Engineer: The target is a bacterial DUF551 domain-containing protein: MTGERDTTMQTEWQPISTAPKDGTEFNAYRPDQGVFTCRHAHAEEFVAKDMNGDPVEEYPDFECWWHDRWGWLEGDETPTHWTPLPPAPEREGAG

The starting nanobody, numbered sequentially along its chain, is: EVQLVESGGGLVQPGGSLRLSCAASGRSIRLFNTGWYRQAPGKGRELVAGILAFSTITGYADSVKGRFTISRDNAKNTLYLQMNSLRPEDTAVYYCAFGIGPSWPTNEDDVDYWGQGTLVTVSS

Structure prediction before any mutation:
């Protein structure tokens, strides 16, 4: 069972409903945006501050998909599919 | 891409009221920390009111507390600033400003999107 295609360039795309919610980054897809890196996040990971720079103790905890440049993604901005990130190259990671 | 269009500025007497609107397009307004900056002639921009993303938590500069009320209508994708008891020192160009992340961007360089500005003049 060797000549398999498990070395394919891309893991099978899965519906976003099966995506990890533990903060693991993954490839996300949305037809109008293409492929981008995404993860699940909780608002509590980020310390919200008021205009004086003080932490906001009553900020609602919520959870949603997160992109480092676009922020929270919900509604029609929700990814439709996901696949795991490929593993890092061994030699390039060594430098 | 987000585009912001302000309206509602104008000339008003001291003690009067105005309501500014900021119509957003491209993305849902609730995703952002939103606020109003103002820039008086010859001065820098200052943040006068803000609403944190995904919440009803608001903040105001001391100079406008009790007179200005910020609000957000998610269905219309519009941010508002109700300005009451206006004073001549409130004369400025008012800008709506949107930021990504959990905090108001106290530094204007950290604002992600700006509107074009709307002029408010408070004068006898």
């Amino acid at each position: 069972m060797t000549g398999e295609r498990d070395t394919t360039m891309q893991t099978e795309w899965q519906p976003i409903s099966t995506a990890p919610k533990d903060g693991t980054e993954f490839n996300a897809y949305r037809p109008d945006q293409g492929v981008f890196t995404c993860r699940h996040a909780h608002a509590e990971e980020f310390v919200a501050k008021d205009m004086n720079g003080d932490p906001v103790e009553e900020y609602p905890d919520f959870e949603c998909w997160w992109h480092d440049r676009w922020g929270w993604l919900e509604g029609d901005e929700t990814p439709t599919h996901w696949t795991p990130l490929p593993p890092a190259p061994e030699r390039e990671g060594a430098g | 891409e987000v585009q912001l269009v302000e309206s509602g500025g104008g000339l008003v007497q001291p003690g009067g009221s105005l309501r500014l609107s900021c119509a957003a397009s491209g993305r849902s307004i609730r995703l952002f920390n939103t606020g109003w900056y103002r820039q008086a002639p010859g001065k820098g921009r200052e943040l006068v009111a803000g609403i944190l993303a995904f919440s009803t938590i608001t903040g105001y500069a001391d100079s406008v507390k009790g007179r200005f009320t910020i609000s957000r209508d998610n269905a219309k994708n519009t941010l508002y600033l109700q300005m009451n008891s206006l004073r001549p020192e409130d004369t400025a160009v008012y800008y709506c400003a949107f930021g990504i992340g959990p905090s108001w961007p106290t530094n204007e360089d950290d604002v992600d999107y700006w509107g074009q500005g709307t002029l408010v003049t408070v004068s006898s």

Analyst: All structures and binding changes here are computed predictions, not measurements.

Engineer: Tell me whether the nanobody's W104K variant gains or loses affinity for the target.

Analyst: It is predicted to lose a great deal. In CDR3, W104 lies against target K49, D50 and M51. With lysine, the nanobody cannot be placed reliably, which suggests that a flexible, charged chain is a poor substitute for the broad ring.

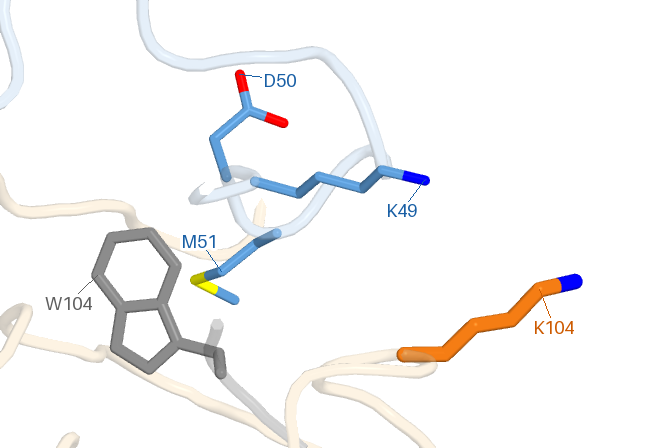
W104K laid onto the earlier pose, with the old side chain gray, the new one orange, and target K49, D50 and M51 blue. The close-ups each come from a single predicted structure, whose polar contacts are dashed; the text goes by what most predictions agree on, which may be fewer bonds.

Engineer: Could F54M weaken the interaction?

Analyst: Unlikely; it is expected to strengthen it. F54 in CDR2 touches target F62, W72 and E74. Methionine keeps those partners and also reaches C64, perhaps because it bends into space a rigid ring cannot enter. This variant becomes the template for further substitutions.

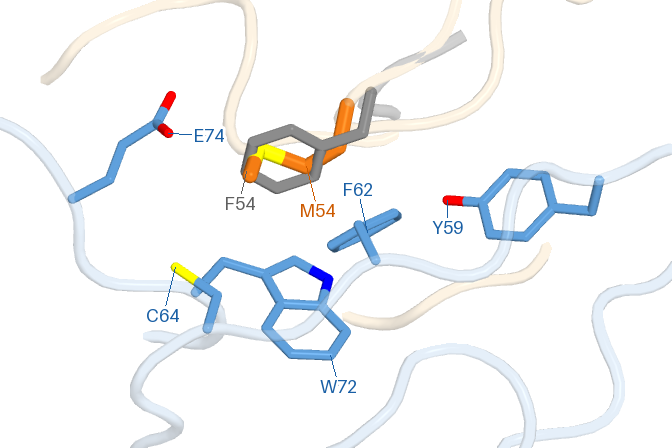
F54M with target Y59, F62, C64, W72 and E74.

Engineer: Does S55G improve binding?

Analyst: No, predicted binding gets worse. S55 in CDR2 rests against target Y59 and P60, while glycine makes no lasting contact. Binder L52 also loses target V56, and the hydrogen bonds from binder A53 and S103 to target Y59 and K49 disappear. Glycine may leave the loop too loose.

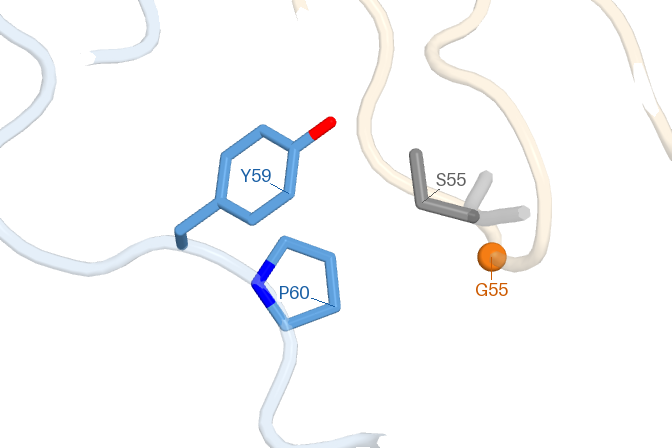
S55G with target Y59 and P60.

Engineer: Does the variant with R27K and M54Q gain or lose affinity?

Analyst: It loses heavily in the prediction. R27 in CDR1 forms a salt bridge with target E77 and hydrogen bonds to the backbone of W70 and W72, while binder M54 sits among mostly nonpolar residues. The variant has no reliable pose. Lysine offers fewer hydrogen-bonding arrangements and glutamine adds polarity, so either could be responsible.

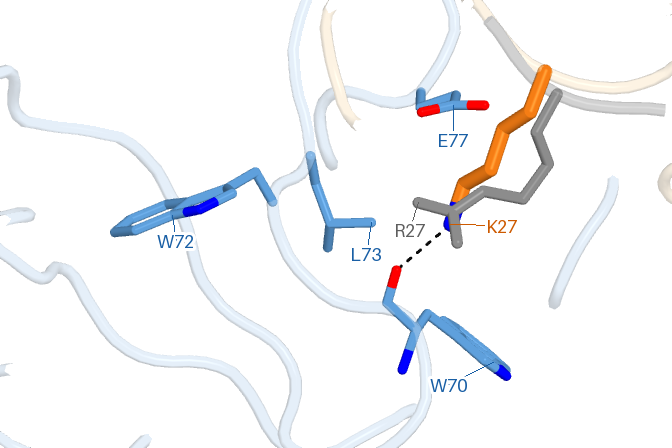
R27K with target W70, W72, L73 and E77.

Engineer: Could L31V weaken the interaction?

Analyst: Unlikely; the modelled interaction is stronger. This CDR1 position touches target W72 and E74 both before and after, so the contacts don't explain the gain, though the shorter side chain may fit more easily. L31V joins the template.

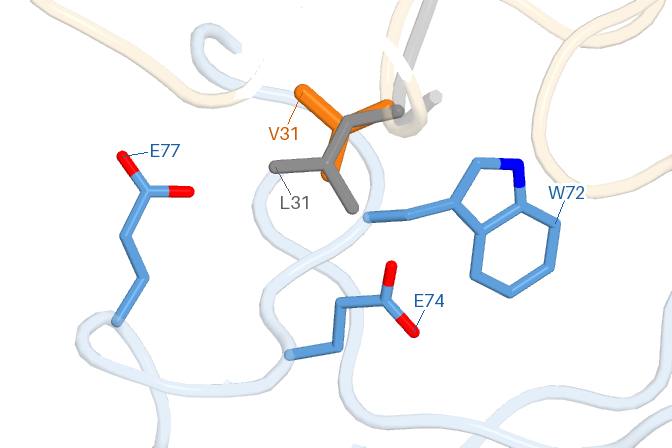
L31V with target W72, E74 and E77.

Engineer: Do F32L and P102I together improve binding?

Analyst: Yes, predicted binding improves, and both enter the template. In CDR3, P102 touches only target F46 at this stage, whereas isoleucine reaches F46, A48, W66 and W72. Position 32 in CDR1 has no stable contact either way. Filling that aromatic patch is a plausible cause, but the two substitutions' effects can't be separated.

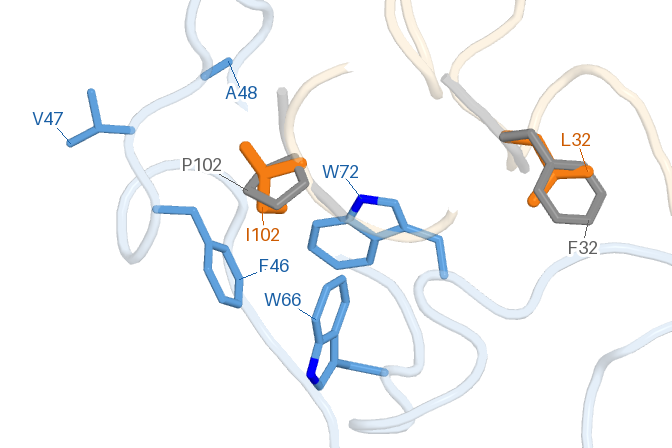
P102I and F32L with target F46, V47, A48, W66 and W72.

Engineer: Tell me whether the variant with I100P and P105I gains or loses affinity.

Analyst: Neither; computed affinity is about the same, so the template stands. In CDR3, I100 touches target W70, and proline keeps that while adding R69. Binder position 105 has no persistent contact with either side chain.

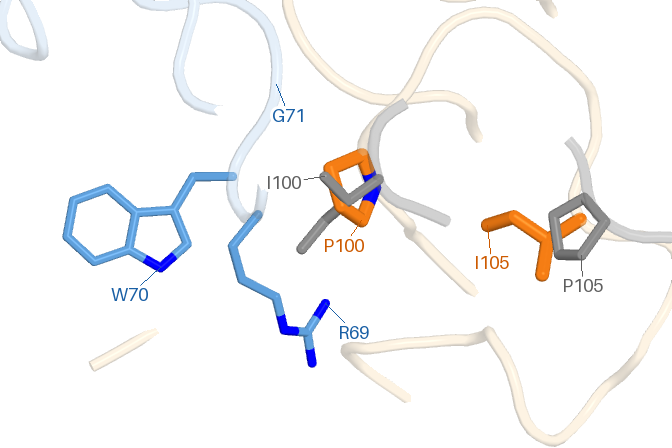
I100P and P105I with target R69, W70 and G71.

Engineer: Could R27Y with T106S weaken the interaction?

Analyst: Yes, it is predicted to. Tyrosine still touches target E77 and bonds to the W70 backbone, but loses the salt bridge and the W72 backbone bond. In CDR3, serine gives up threonine's contact with target M51, and binder W104 loses target D50. A new backbone bond from binder S28 to target E77 apparently doesn't compensate. Either substitution could carry the cost.

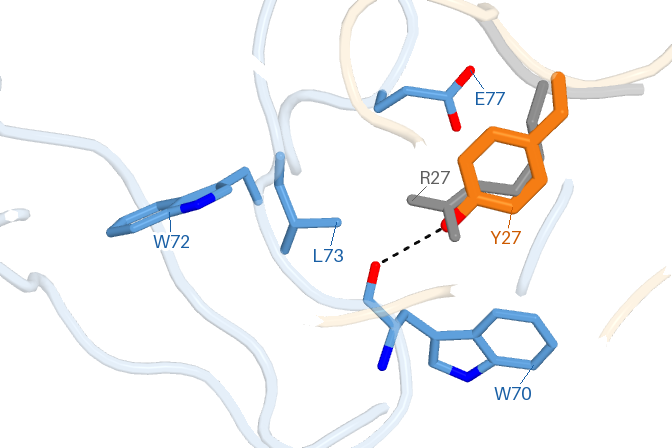
R27Y with target W70, W72, L73 and E77.

Engineer: Do S55F and S103Y improve binding?

Analyst: No, they make modelled binding far worse. Phenylalanine adds target A48 and V56 to serine's contacts, and tyrosine in CDR3 touches target A48 and K49 but loses the K49 backbone bond. Meanwhile, binder L52 comes away from target V56 and Y59, and binder A53 loses its bond to Y59. One or both rings may wedge their neighbours off the surface.

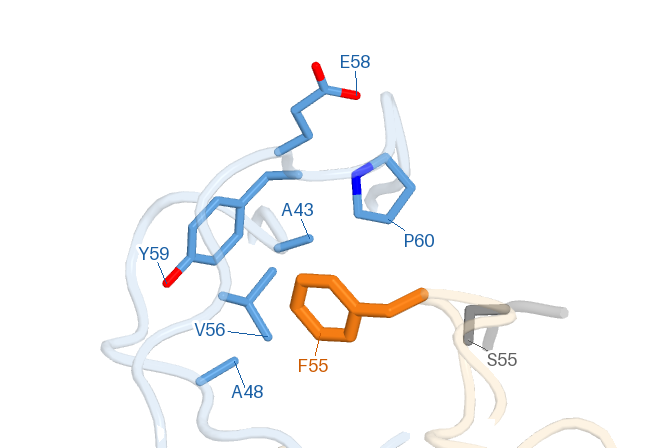
S55F with target A48, V56, Y59 and P60.

Engineer: Does I100P alone gain or lose affinity?

Analyst: Neither; expected affinity barely moves, and the template keeps isoleucine. Both residues lie against target W70, and binder S28 gains a backbone bond to target E77. Proline's nonpolar ring seems an adequate substitute here.

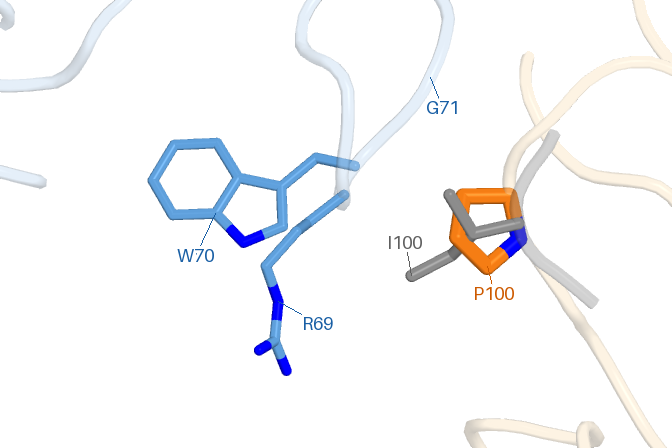
I100P with target R69, W70 and G71.

Engineer: Could P105I alone weaken the interaction?

Analyst: Yes, the prediction is weaker. Neither residue holds a target contact, so the effect looks indirect. Binder L52 trades target V56 and Y59 for P60, and binder A53 loses its Y59 bond, although binder I57 and W104 gain interactions. Proline may help shape CDR3, but the same substitution is neutral alongside I100P, so its role seems to depend on the surrounding loop.

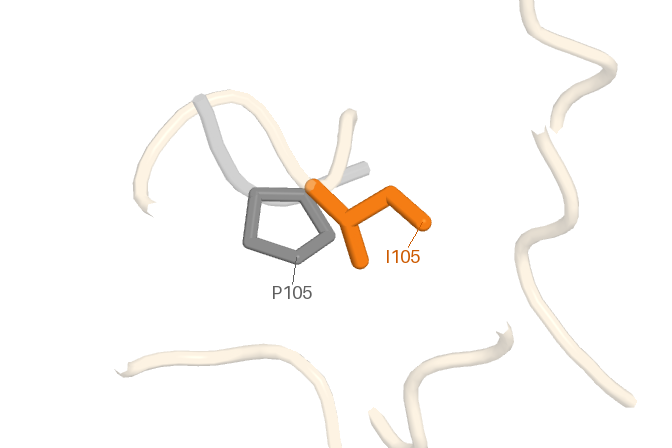
P105I, with no target residue close enough to draw.

Engineer: Does G50A improve binding?

Analyst: No, it's predicted to be roughly neutral and isn't carried forward. G50 in CDR2 only grazes target M51, and alanine has no lasting contact. Binder W104 loses target D50, apparently at little cost.

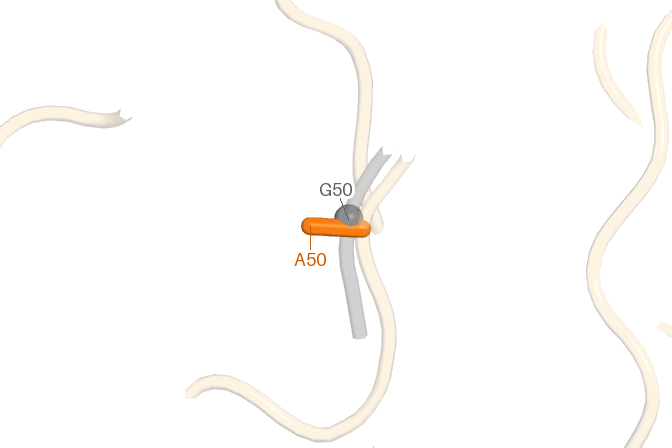
G50A, with no target residue near enough to show.

Engineer: Tell me whether the A53L variant gains or loses affinity.

Analyst: Its computed affinity falls sharply. This CDR2 residue keeps its backbone hydrogen bond to target Y59, and leucine newly reaches W72. However, binder M54 loses that same tryptophan, and binder I57 loses target E58. The larger side chain probably crowds out a useful neighbour.

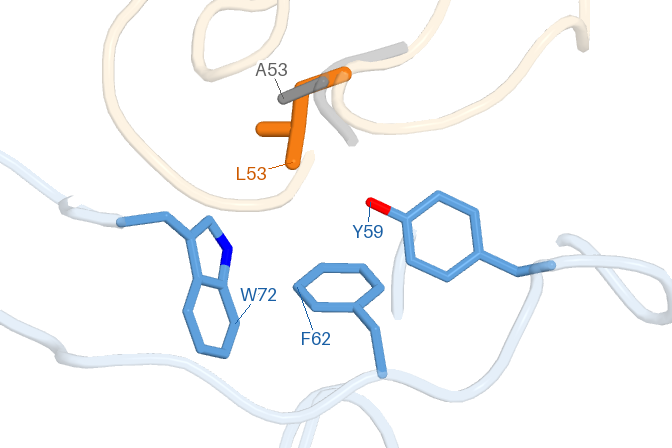
A53L with target Y59, F62 and W72.

Engineer: Could G101Y weaken the interaction?

Analyst: Yes, weaker binding is expected. G101 in CDR3 lightly brushes target W66 and W72, yet tyrosine finds no stable contact. The loop may need glycine's small size or its backbone freedom.

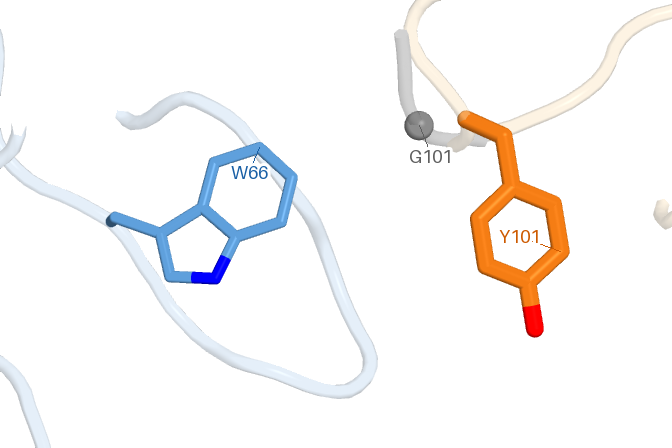
G101Y with target W66.

Engineer: Does L52P improve binding?

Analyst: No, predicted binding is much worse. L52 in CDR2 covers target V56 and Y59, and proline retains only Y59. Binder S55 also loses Y59, and binder I57 exchanges target V56 and E58 for P60. Proline's constrained backbone may distort this whole stretch.

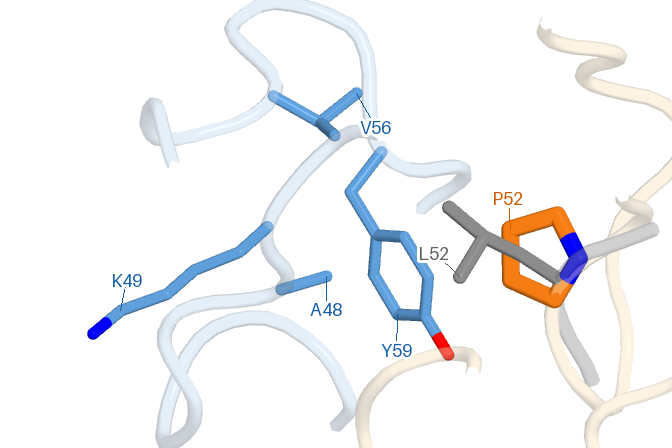
L52P with target A48, K49, V56 and Y59.

Engineer: Does the variant with R27N and I57V gain or lose affinity?

Analyst: The prediction is a large loss. Asparagine still touches target E77, but lacks arginine's salt bridge and its bonds to the W70 and W72 backbone. In CDR2, valine keeps target V56 and loses E58 and Y59. Binder S28 gains a backbone bond to target E77. Both replacements may be too short, though neither can be blamed alone.

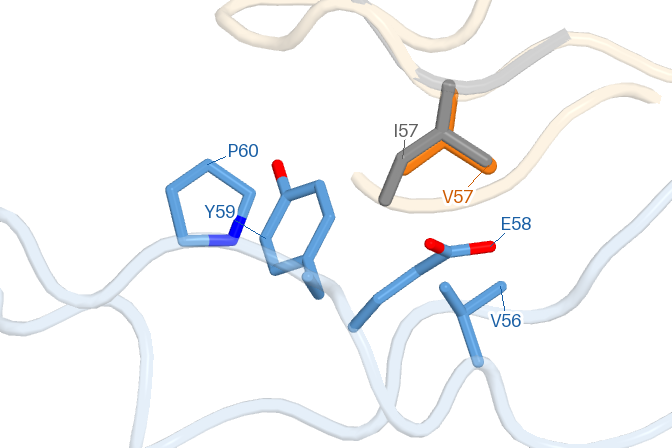
I57V with target V56, E58, Y59 and P60.

Engineer: Could G101P weaken the interaction?

Analyst: Yes, the modelled interaction is far weaker. Glycine's faint contact with target W66 and W72 gives way to a faint one with M51. Binder I100 loses target W70, and binder I102 loses target A48 and W72. Since tyrosine also does worse, glycine probably permits a loop shape that seats both neighbours.

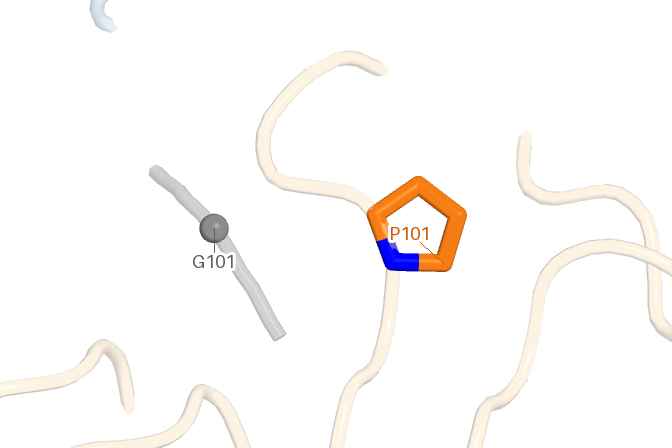
G101P with the old binder laid onto the new pose and no target residue close enough to draw.

Engineer: Which design is best overall?

Analyst: The template carrying L31V, F32L, F54M and P102I. It is predicted to bind far better than the start, with moderate confidence in its interface. Its sequence is: EVQLVESGGGLVQPGGSLRLSCAASGRSIRVLNTGWYRQAPGKGRELVAGILAMSTITGYADSVKGRFTISRDNAKNTLYLQMNSLRPEDTAVYYCAFGIGISWPTNEDDVDYWGQGTLVTVSS

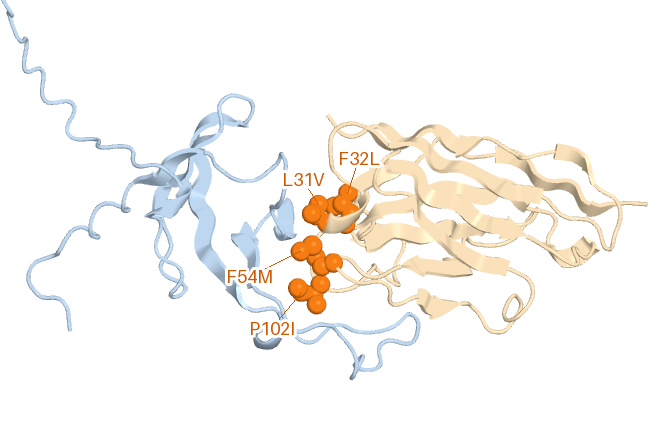
The final complex, with the target pale blue, the binder pale orange and the side chains that differ from the start as orange spheres.

Engineer: What does this target want from a binder?

Analyst: The predictions favor nonpolar side chains of moderate size around target W72: valine at binder position 31, methionine at 54, and isoleucine at 102, whose gain comes paired with L32. Nearby, binder R27 and R30 form salt bridges with target E77 and E74. Every variant replacing R27 fares worse, though each carries a second substitution.

Along target V56 to P60, they favor keeping binder L52, S55 and I57, with a small A53 whose backbone bonds to target Y59. In CDR3, they favor the broad ring of W104 against target D50 and M51, supported by binder S103 bonding to the target K49 backbone and binder T106 touching M51. Binder position 100 accepts isoleucine or proline against target W70, and position 50 tolerates alanine.

They disfavor bulk at binder 53, paired aromatics at 55 and 103, glycine at 55, proline at 52, lysine at 104, P105I on its own, and replacing G101. An added contact tends not to help when it comes at the expense of those its neighbours already make.